Side-chain replacements in an antibody Fv modelled against a clostridial Asp23/Gls24 family protein

The starting design was an antibody Fv set against a helix and a neighbouring loop of its target, an Asp23/Gls24 family envelope stress response protein from Clostridia. Nothing was measured in the laboratory: structures and outcomes alike were computed. Numbering runs sequentially along each chain.

Target: MKIMLKKLMKNRNKNRNRKTEKMWKVMNLSDIQGKFEISNDVLISLVSHVLDEIEGLQPGTSSGFARWGRKSIRVKQEDQGVIVEVRVIADYGVAIHKAAEEAVEKISSKIQEITGLKVSEIRIKVEGVNYE

Starting design: VH: DVQLQESGPSLVKPSQTLSLTCSVTGDSRTRGDWSWIRKFPGNRLEYMGYVDQNFQTDYNPSLKSRISITRDTSKNQYYLDLNSVTTEDTATYYCANGRLRYWGQGTLVTVSA VL: DIVLTQSPATLSVTPGNSVSLSCRASQSVFVGLHWYQQKSHESPRLLIKFIMFRASGIPSRFSGSGSGTDFTLSINSVETEDFGMYFCQQSFSDPVTFGGGTKLEIK

Modelled complex:
Amino acid sequence: MKIMLKKLMKNRNKNRNRKTEKMWKVMNLSDIQGKFEISNDVLISLVSHVLDEIEGLQPGTSSGFARWGRKSIRVKQEDQGVIVEVRVIADYGVAIHKAAEEAVEKISSKIQEITGLKVSEIRIKVEGVNYE
Amino acid sequence: DVQLQESGPSLVKPSQTLSLTCSVTGDSRTRGDWSWIRKFPGNRLEYMGYVDQNFQTDYNPSLKSRISITRDTSKNQYYLDLNSVTTEDTATYYCANGRLRYWGQGTLVTVSA
Amino acid sequence: DIVLTQSPATLSVTPGNSVSLSCRASQSVFVGLHWYQQKSHESPRLLIKFIMFRASGIPSRFSGSGSGTDFTLSINSVETEDFGMYFCQQSFSDPVTFGGGTKLEIK
């Protein structure tokens, strides 16, 4: 599975074009024509993993156990690229702009590295600051 | 880097309150939420609840009003109180950070007459 | 509560062989499924988070897969230090719950 995705991603940048490719991306790989799609849950899992590694940010939509997932992360795949929206609460004393910059960099880099998809926008919505 | 250590009595009588302390030392990478988890004889794990940076708590409904989790930020300590214990509360008790990445060593608490 | 059912309860394996451990959720936990190892007299150790991502320091012989309600932890070429208990845990719905565990033992 990962080996096949790696091959497909290498050729993907050549096939990426225009408006409505209707959810499917077709690639040619050494006389083999294949296509793949990445589910939003895979992207949410990947974004969750990245954010879990960043100190100083907590999920913004959970009223209970703090956790990353569908409640704090939204992903949309469009012709121009992946749009990611993350709702966070910052820990006390954190340099919020630095934590948000780290999040944007790591999310974009990891999505490109693993999936080859272009990220067109990442929105970090800071909904509050934790005390203490 | 981060060390968590549970402390408290190893033997508690039925109907008493089980009180444990979690002491955190070292460079904590996770601020905010601290959790208590217990493992019963037979290797079943139960998440008990947490306390966050804002002193808000969320408890496992199975423990309802018997449980209280509190914190003292100045001492970097976190506390578990479990009221009205029975022999069924005999377990190894762990504290952990909210992402359950860092765990204490665990302390066995036996409830018996 | 979301019930996580692990199977088999015990798995005997000769070192060098590969194994797969199953975790089934009573309802979808989406991406909020994680795996822990617990060796005798040790605390639980996080292995895999969010279905498929190894925690820091976890050997590449460990991998996770699955979706929705059916999840698998795979250990390629089991080593003697791998014997112990394995638990899945969901973080999608309160309260957080754990599976009943699979004991991995030497054959």

The light chain lay along the target helix from Asp41 to Glu53 and reached the target loop from Gly64 to Lys71. The heavy chain shared both surfaces and also met target Asp91 and Asn130 to Glu132. Each round altered the best design so far, called the incumbent.

Round 1 made light p.Phe53Asn in CDR-L2, where the phenylalanine rested on Ser45, Leu46 and His49 of the target helix. Predicted affinity held about steady, and the incumbent stayed. The asparagine kept His49 and hydrogen-bonded to both the side chain and backbone of Ser45, while light Met52 took over the contact with Leu46. These gains probably offset the lost ring.

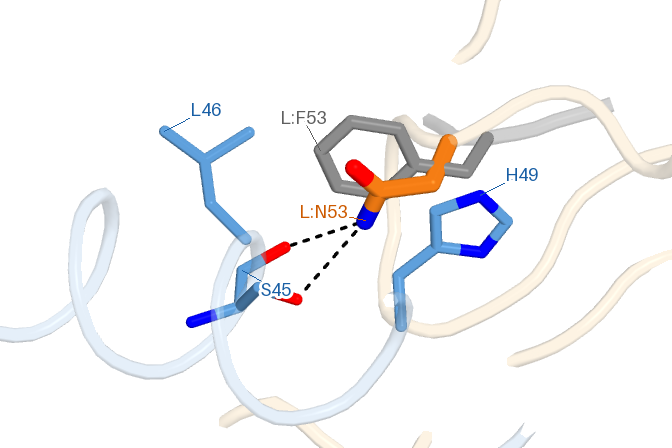
Light p.Phe53Asn, with the old side chain gray, the new one orange, and target Ser45, Leu46 and His49 blue. Dashes in these pictures mark polar contacts in a single prediction; the text follows the consensus of the predictions, so the two can differ.

Round 2 made light p.Asp94Leu in CDR-L3, removing a salt bridge to target Arg67. The replacement was predicted to enhance affinity, and this design became the incumbent. The leucine packed against target Phe65, and Arg67 found a hydrogen bond with light His34. Covering an aromatic ring was apparently worth more than the charge pair, especially as the arginine had another partner.

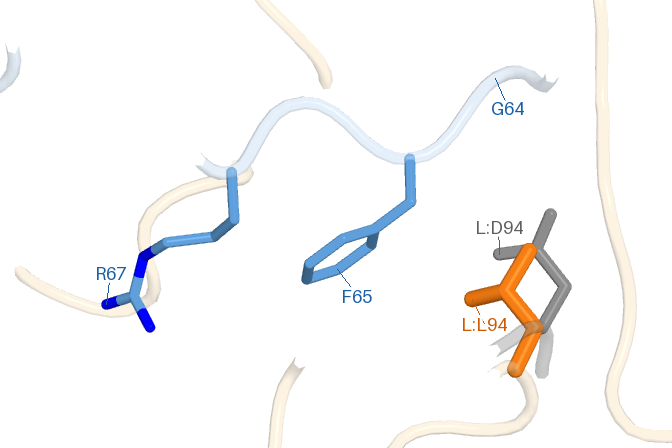
Light p.Asp94Leu beside target Gly64, Phe65 and Arg67.

Round 3 combined heavy p.Arg31Tyr + light p.Phe30Ile, one in each chain's first CDR. The arginine grazed target Asp91, Tyr92 and Glu132, and the phenylalanine lay against target Arg70. The pair came out behind the incumbent in the prediction and was dropped. The tyrosine made only glancing contacts, and the isoleucine still met Arg70. Elsewhere, heavy Arg101 lost its bonds to target Asp52, and light Val31 left target Ile44. Neither replacement could be blamed individually.

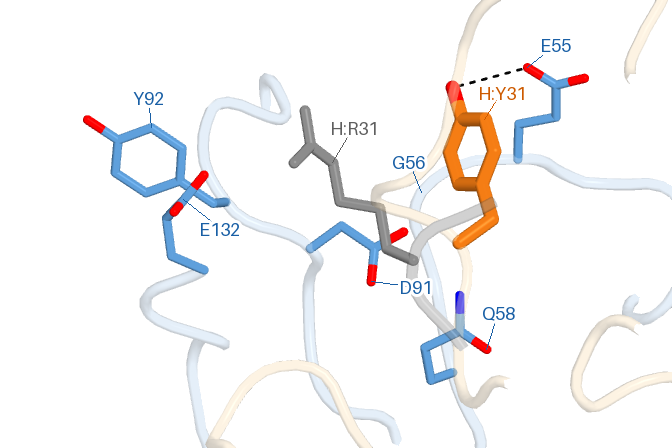
Heavy p.Arg31Tyr near target Gln58, Asp91, Tyr92 and Glu132.

Round 4 made light p.Phe92Glu in CDR-L3, where the old residue hydrogen-bonded through its backbone to target Lys71. Modelling placed the variant above the incumbent, which it succeeded. The glutamate kept that bond and added packing and a salt bridge with target Arg70. An acid plausibly suited this basic stretch of loop, enough to outweigh heavy Arg101 again losing target Asp52.

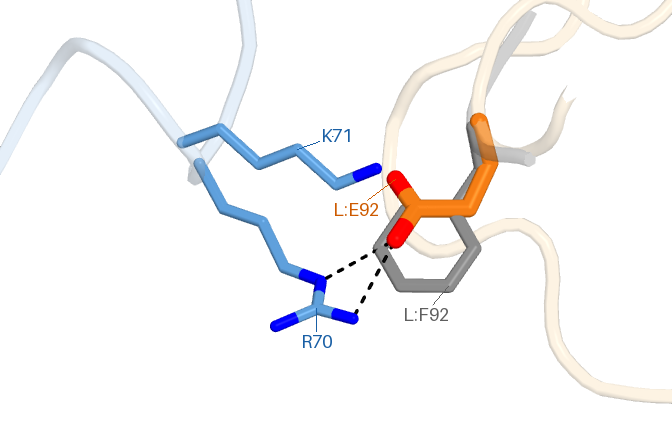
Light p.Phe92Glu beside target Arg70 and Lys71.

Round 5 made light p.Phe30Tyr, adding a hydroxyl to the ring that lay against target Arg70. Predicted affinity was neither gained nor lost to any clear degree, so the phenylalanine remained. The tyrosine packed on the same arginine, and its hydroxyl found no evident partner.

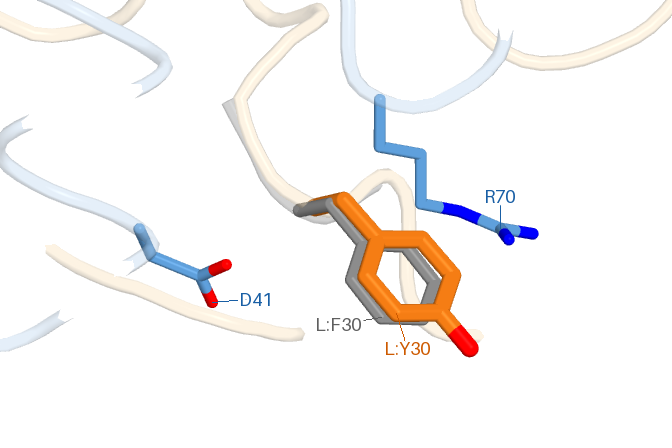
Light p.Phe30Tyr near target Asp41 and Arg70.

Round 6 combined light p.His34Tyr + p.Lys49Arg. The histidine, in CDR-L1, touched and hydrogen-bonded to target Arg67, while the framework lysine formed salt bridges with target Asp52 and Glu53. With both introduced, predicted affinity fell, and the incumbent stood. The arginine preserved the bridges and added a hydrogen bond to target His49, but the tyrosine only brushed target Arg67 and Trp68, and light Phe50 lost its backbone bond to target Ser45. The lost hydrogen bonds may have been the cost, though the two replacements were not separated.

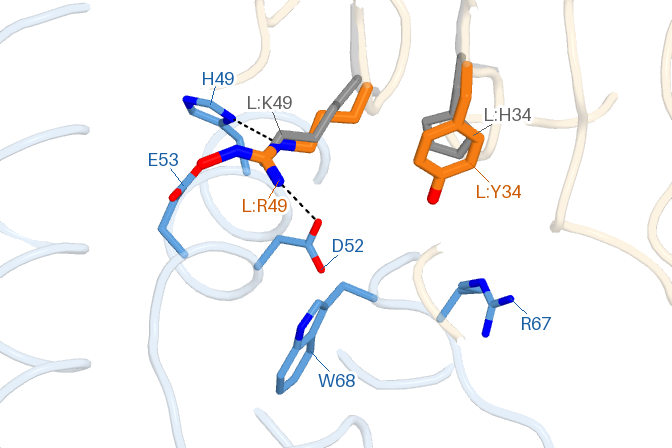
Light p.His34Tyr + p.Lys49Arg among target His49, Asp52, Glu53, Arg67 and Trp68.

Round 7 combined heavy p.Gln53Asn + p.Gly98Tyr. The CDR-H2 glutamine rested on target Asn130, and the CDR-H3 glycine scarcely reached target Phe65. The pair was predicted to leave affinity much as it was and was not kept. The asparagine still met Asn130, and the tyrosine found no stable contact. Heavy Asn54 gained packing on target Tyr131 while heavy Arg99 loosened on target Asp52, so small changes may have cancelled.

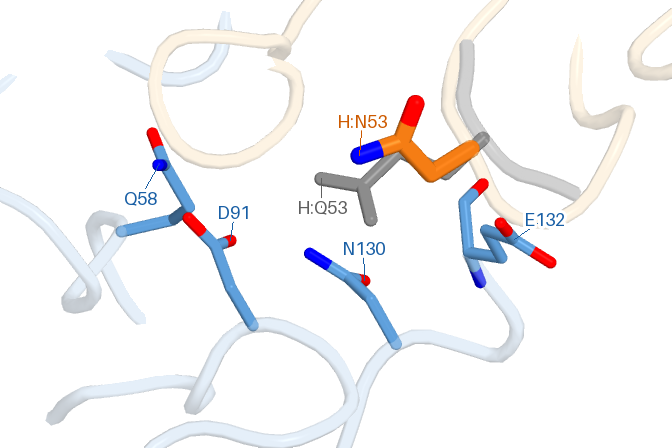
Heavy p.Gln53Asn near target Gln58, Asp91, Asn130 and Glu132.

Round 8 made light p.Phe53Val, again replacing the ring over target Ser45, Leu46 and His49. The variant came out far behind the incumbent in the model and was discarded. The valine retained only His49, and light Val31 also lost Ser45. Like asparagine, valine gave up the ring's reach, but it could offer no side-chain hydrogen bonds in return, which probably explained the difference.

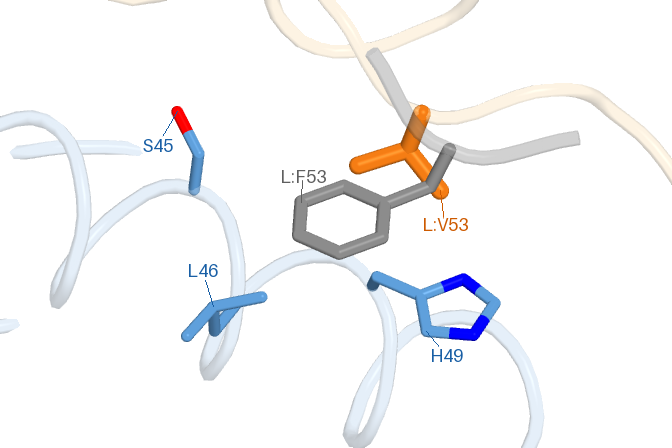
Light p.Phe53Val beside target Ser45, Leu46 and His49.

Round 9 combined light p.Phe30Tyr + p.Phe53Asn, replacing the rings that met target Arg70 and the helix around target Ser45. Modelling ranked the pair above the incumbent, and both were carried forward. Tyr30 stayed on Arg70, Asn53 made its hydrogen bonds to Ser45, and light Met52 covered target Leu46. Each replacement had been neutral alone, and the contacts did not show why they helped together. The comparison with round 5 pointed to Asn53, but whether it needed Tyr30 or the earlier CDR-L3 changes remained open.

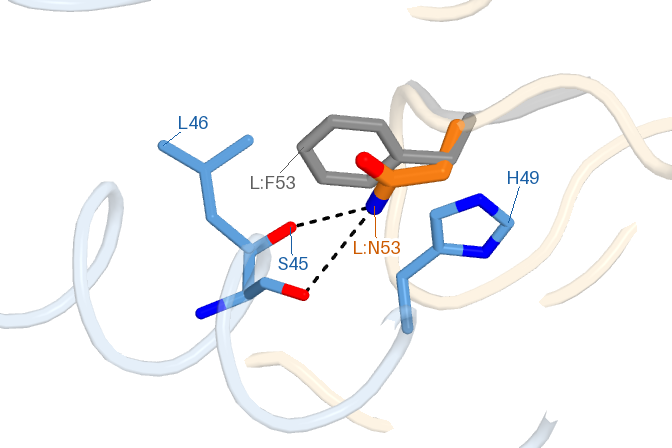
Light p.Phe53Asn beside target Ser45, Leu46 and His49.

Round 10 combined heavy p.Arg31His + p.Asp33Pro in CDR-H1. The arginine skimmed target Asp91 and Tyr92, and the aspartate skimmed target Ala66. No clear gain or loss of affinity was predicted, and the incumbent remained. The histidine stayed marginal. The proline and heavy Arg99 both gained packing on target Phe65, perhaps balanced by Arg99 losing its hydrogen bond to the backbone of target Asp52.

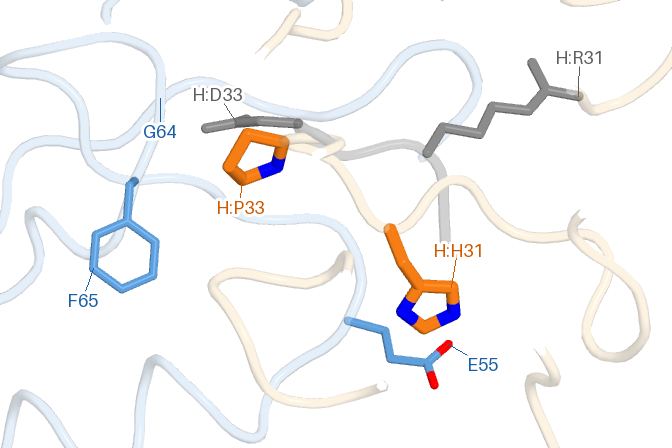
Heavy p.Arg31His + p.Asp33Pro near target Glu55, Gly64 and Phe65, with the old binder laid onto the new pose.

Round 11 combined heavy p.Arg29Tyr + light p.Phe50Lys. The CDR-H1 arginine had no stable target contact, whereas the CDR-L2 phenylalanine nestled among target Ser45, Ser48, His49, Asp52 and Trp68, with a backbone bond to Ser45. Predicted affinity fell sharply, and the pair was rejected. The complex could not be modelled reliably, so no new contacts could be read. Exchanging so central a ring for a flexible, charged side chain was the likelier cause, although it was not tested alone.

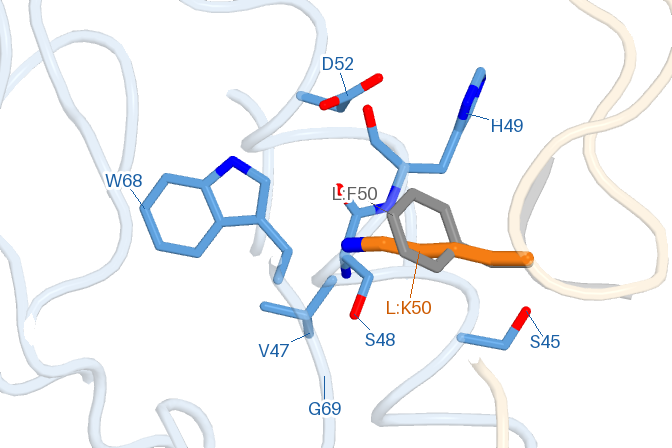
Light p.Phe50Lys laid onto the earlier design's pose, among target Ser45, Ser48, His49, Asp52 and Trp68.

Round 12 combined heavy p.Arg99Asp + light p.Leu94Trp. The CDR-H3 arginine formed a salt bridge with target Asp52 and hydrogen bonds to target Gln58 and the backbones of Asp52 and Leu57, while the leucine touched target Phe65. The pair was predicted to reduce affinity greatly and was set aside. The tryptophan still met Phe65, but the aspartate put like charge beside Asp52, and the pose shifted. Although heavy Arg101 now bridged to Asp52, light Lys49 lost target Glu53, and light Ser91 lost Phe65 and Arg67. Charge reversal was the natural suspect, but the bulky tryptophan could have contributed.

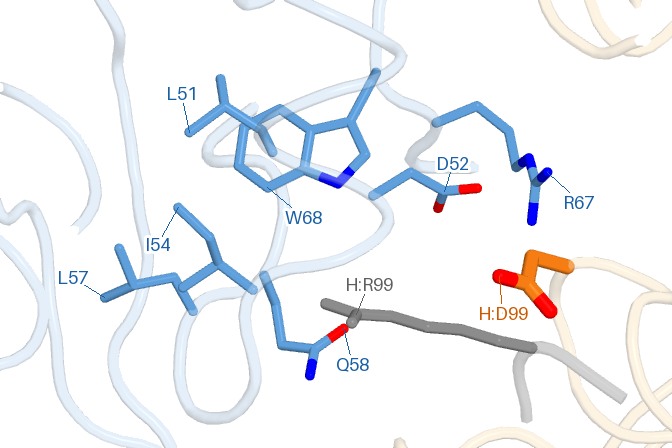
Heavy p.Arg99Asp near target Asp52, Leu57, Gln58, Arg67 and Trp68.

Round 13 made light p.Leu94Tyr at the same contact with target Phe65. The variant came out about level with the incumbent in the prediction, and leucine was retained. The tyrosine also packed on Phe65, suggesting that either an aliphatic or an aromatic surface could serve.

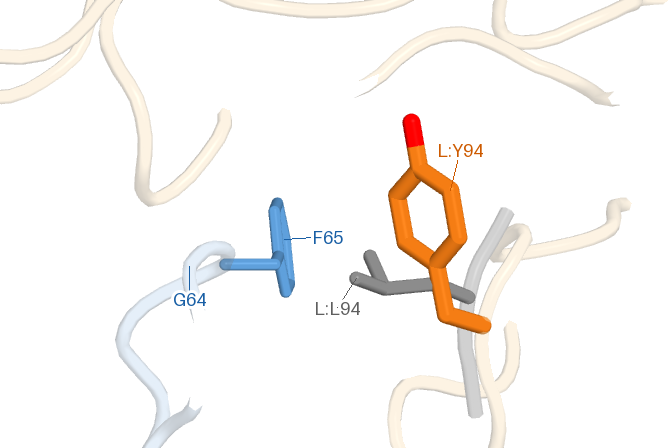
Light p.Leu94Tyr beside target Gly64 and Phe65.

Round 14 made light p.Tyr30Arg, replacing the ring against target Arg70. Modelling placed it below the incumbent, which was kept. The new arginine still touched Arg70, but light Glu92 lost its salt bridge there and its backbone bond to target Lys71, and light Ser91 left target Phe65. Added positive charge probably unsettled the contacts with this already basic loop.

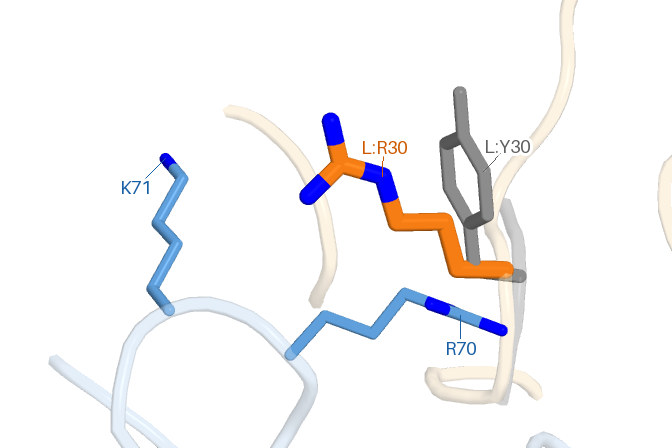
Light p.Tyr30Arg beside target Arg70 and Lys71.

The best design overall was that of round 9, carrying light p.Phe30Tyr + p.Phe53Asn + p.Phe92Glu + p.Asp94Leu with an unchanged heavy chain. It ranked far above the starting design in the predictions, and its interface was modelled with confidence.

Final design: VH: DVQLQESGPSLVKPSQTLSLTCSVTGDSRTRGDWSWIRKFPGNRLEYMGYVDQNFQTDYNPSLKSRISITRDTSKNQYYLDLNSVTTEDTATYYCANGRLRYWGQGTLVTVSA VL: DIVLTQSPATLSVTPGNSVSLSCRASQSVYVGLHWYQQKSHESPRLLIKFIMNRASGIPSRFSGSGSGTDFTLSINSVETEDFGMYFCQQSESLPVTFGGGTKLEIK

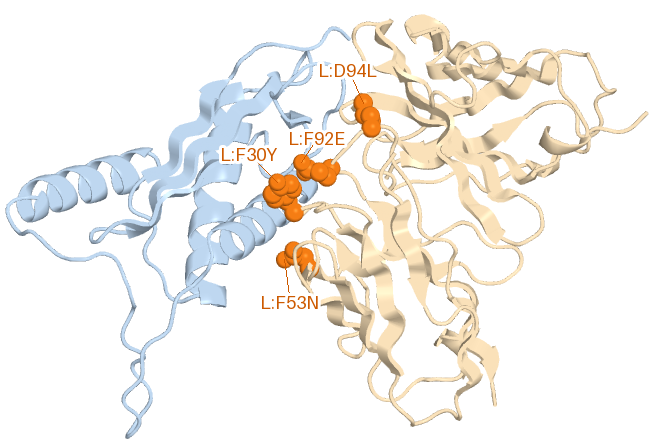
The final complex, with the target pale blue, the binder pale orange and the side chains that differ from the start as orange spheres.

Along the target helix, the predictions favored a ring at light 50, a hydrogen-bonding asparagine at light 53 for target Ser45, and light Val31 and Met52 packed alongside. Positive charge at light 49 and heavy 99 matched the helix's acidic end, Asp52 and Glu53. On the target loop, they favored leucine or tyrosine at light 94 against Phe65, supported by light Ser91 and Val96, and glutamate at light 92 with a ring at light 30 for Arg70. They argued against valine at light 53 and arginine at light 30. Less certainly, since these were tried only in pairs, they also argued against lysine at light 50, aspartate at heavy 99 and tyrosine at light 34.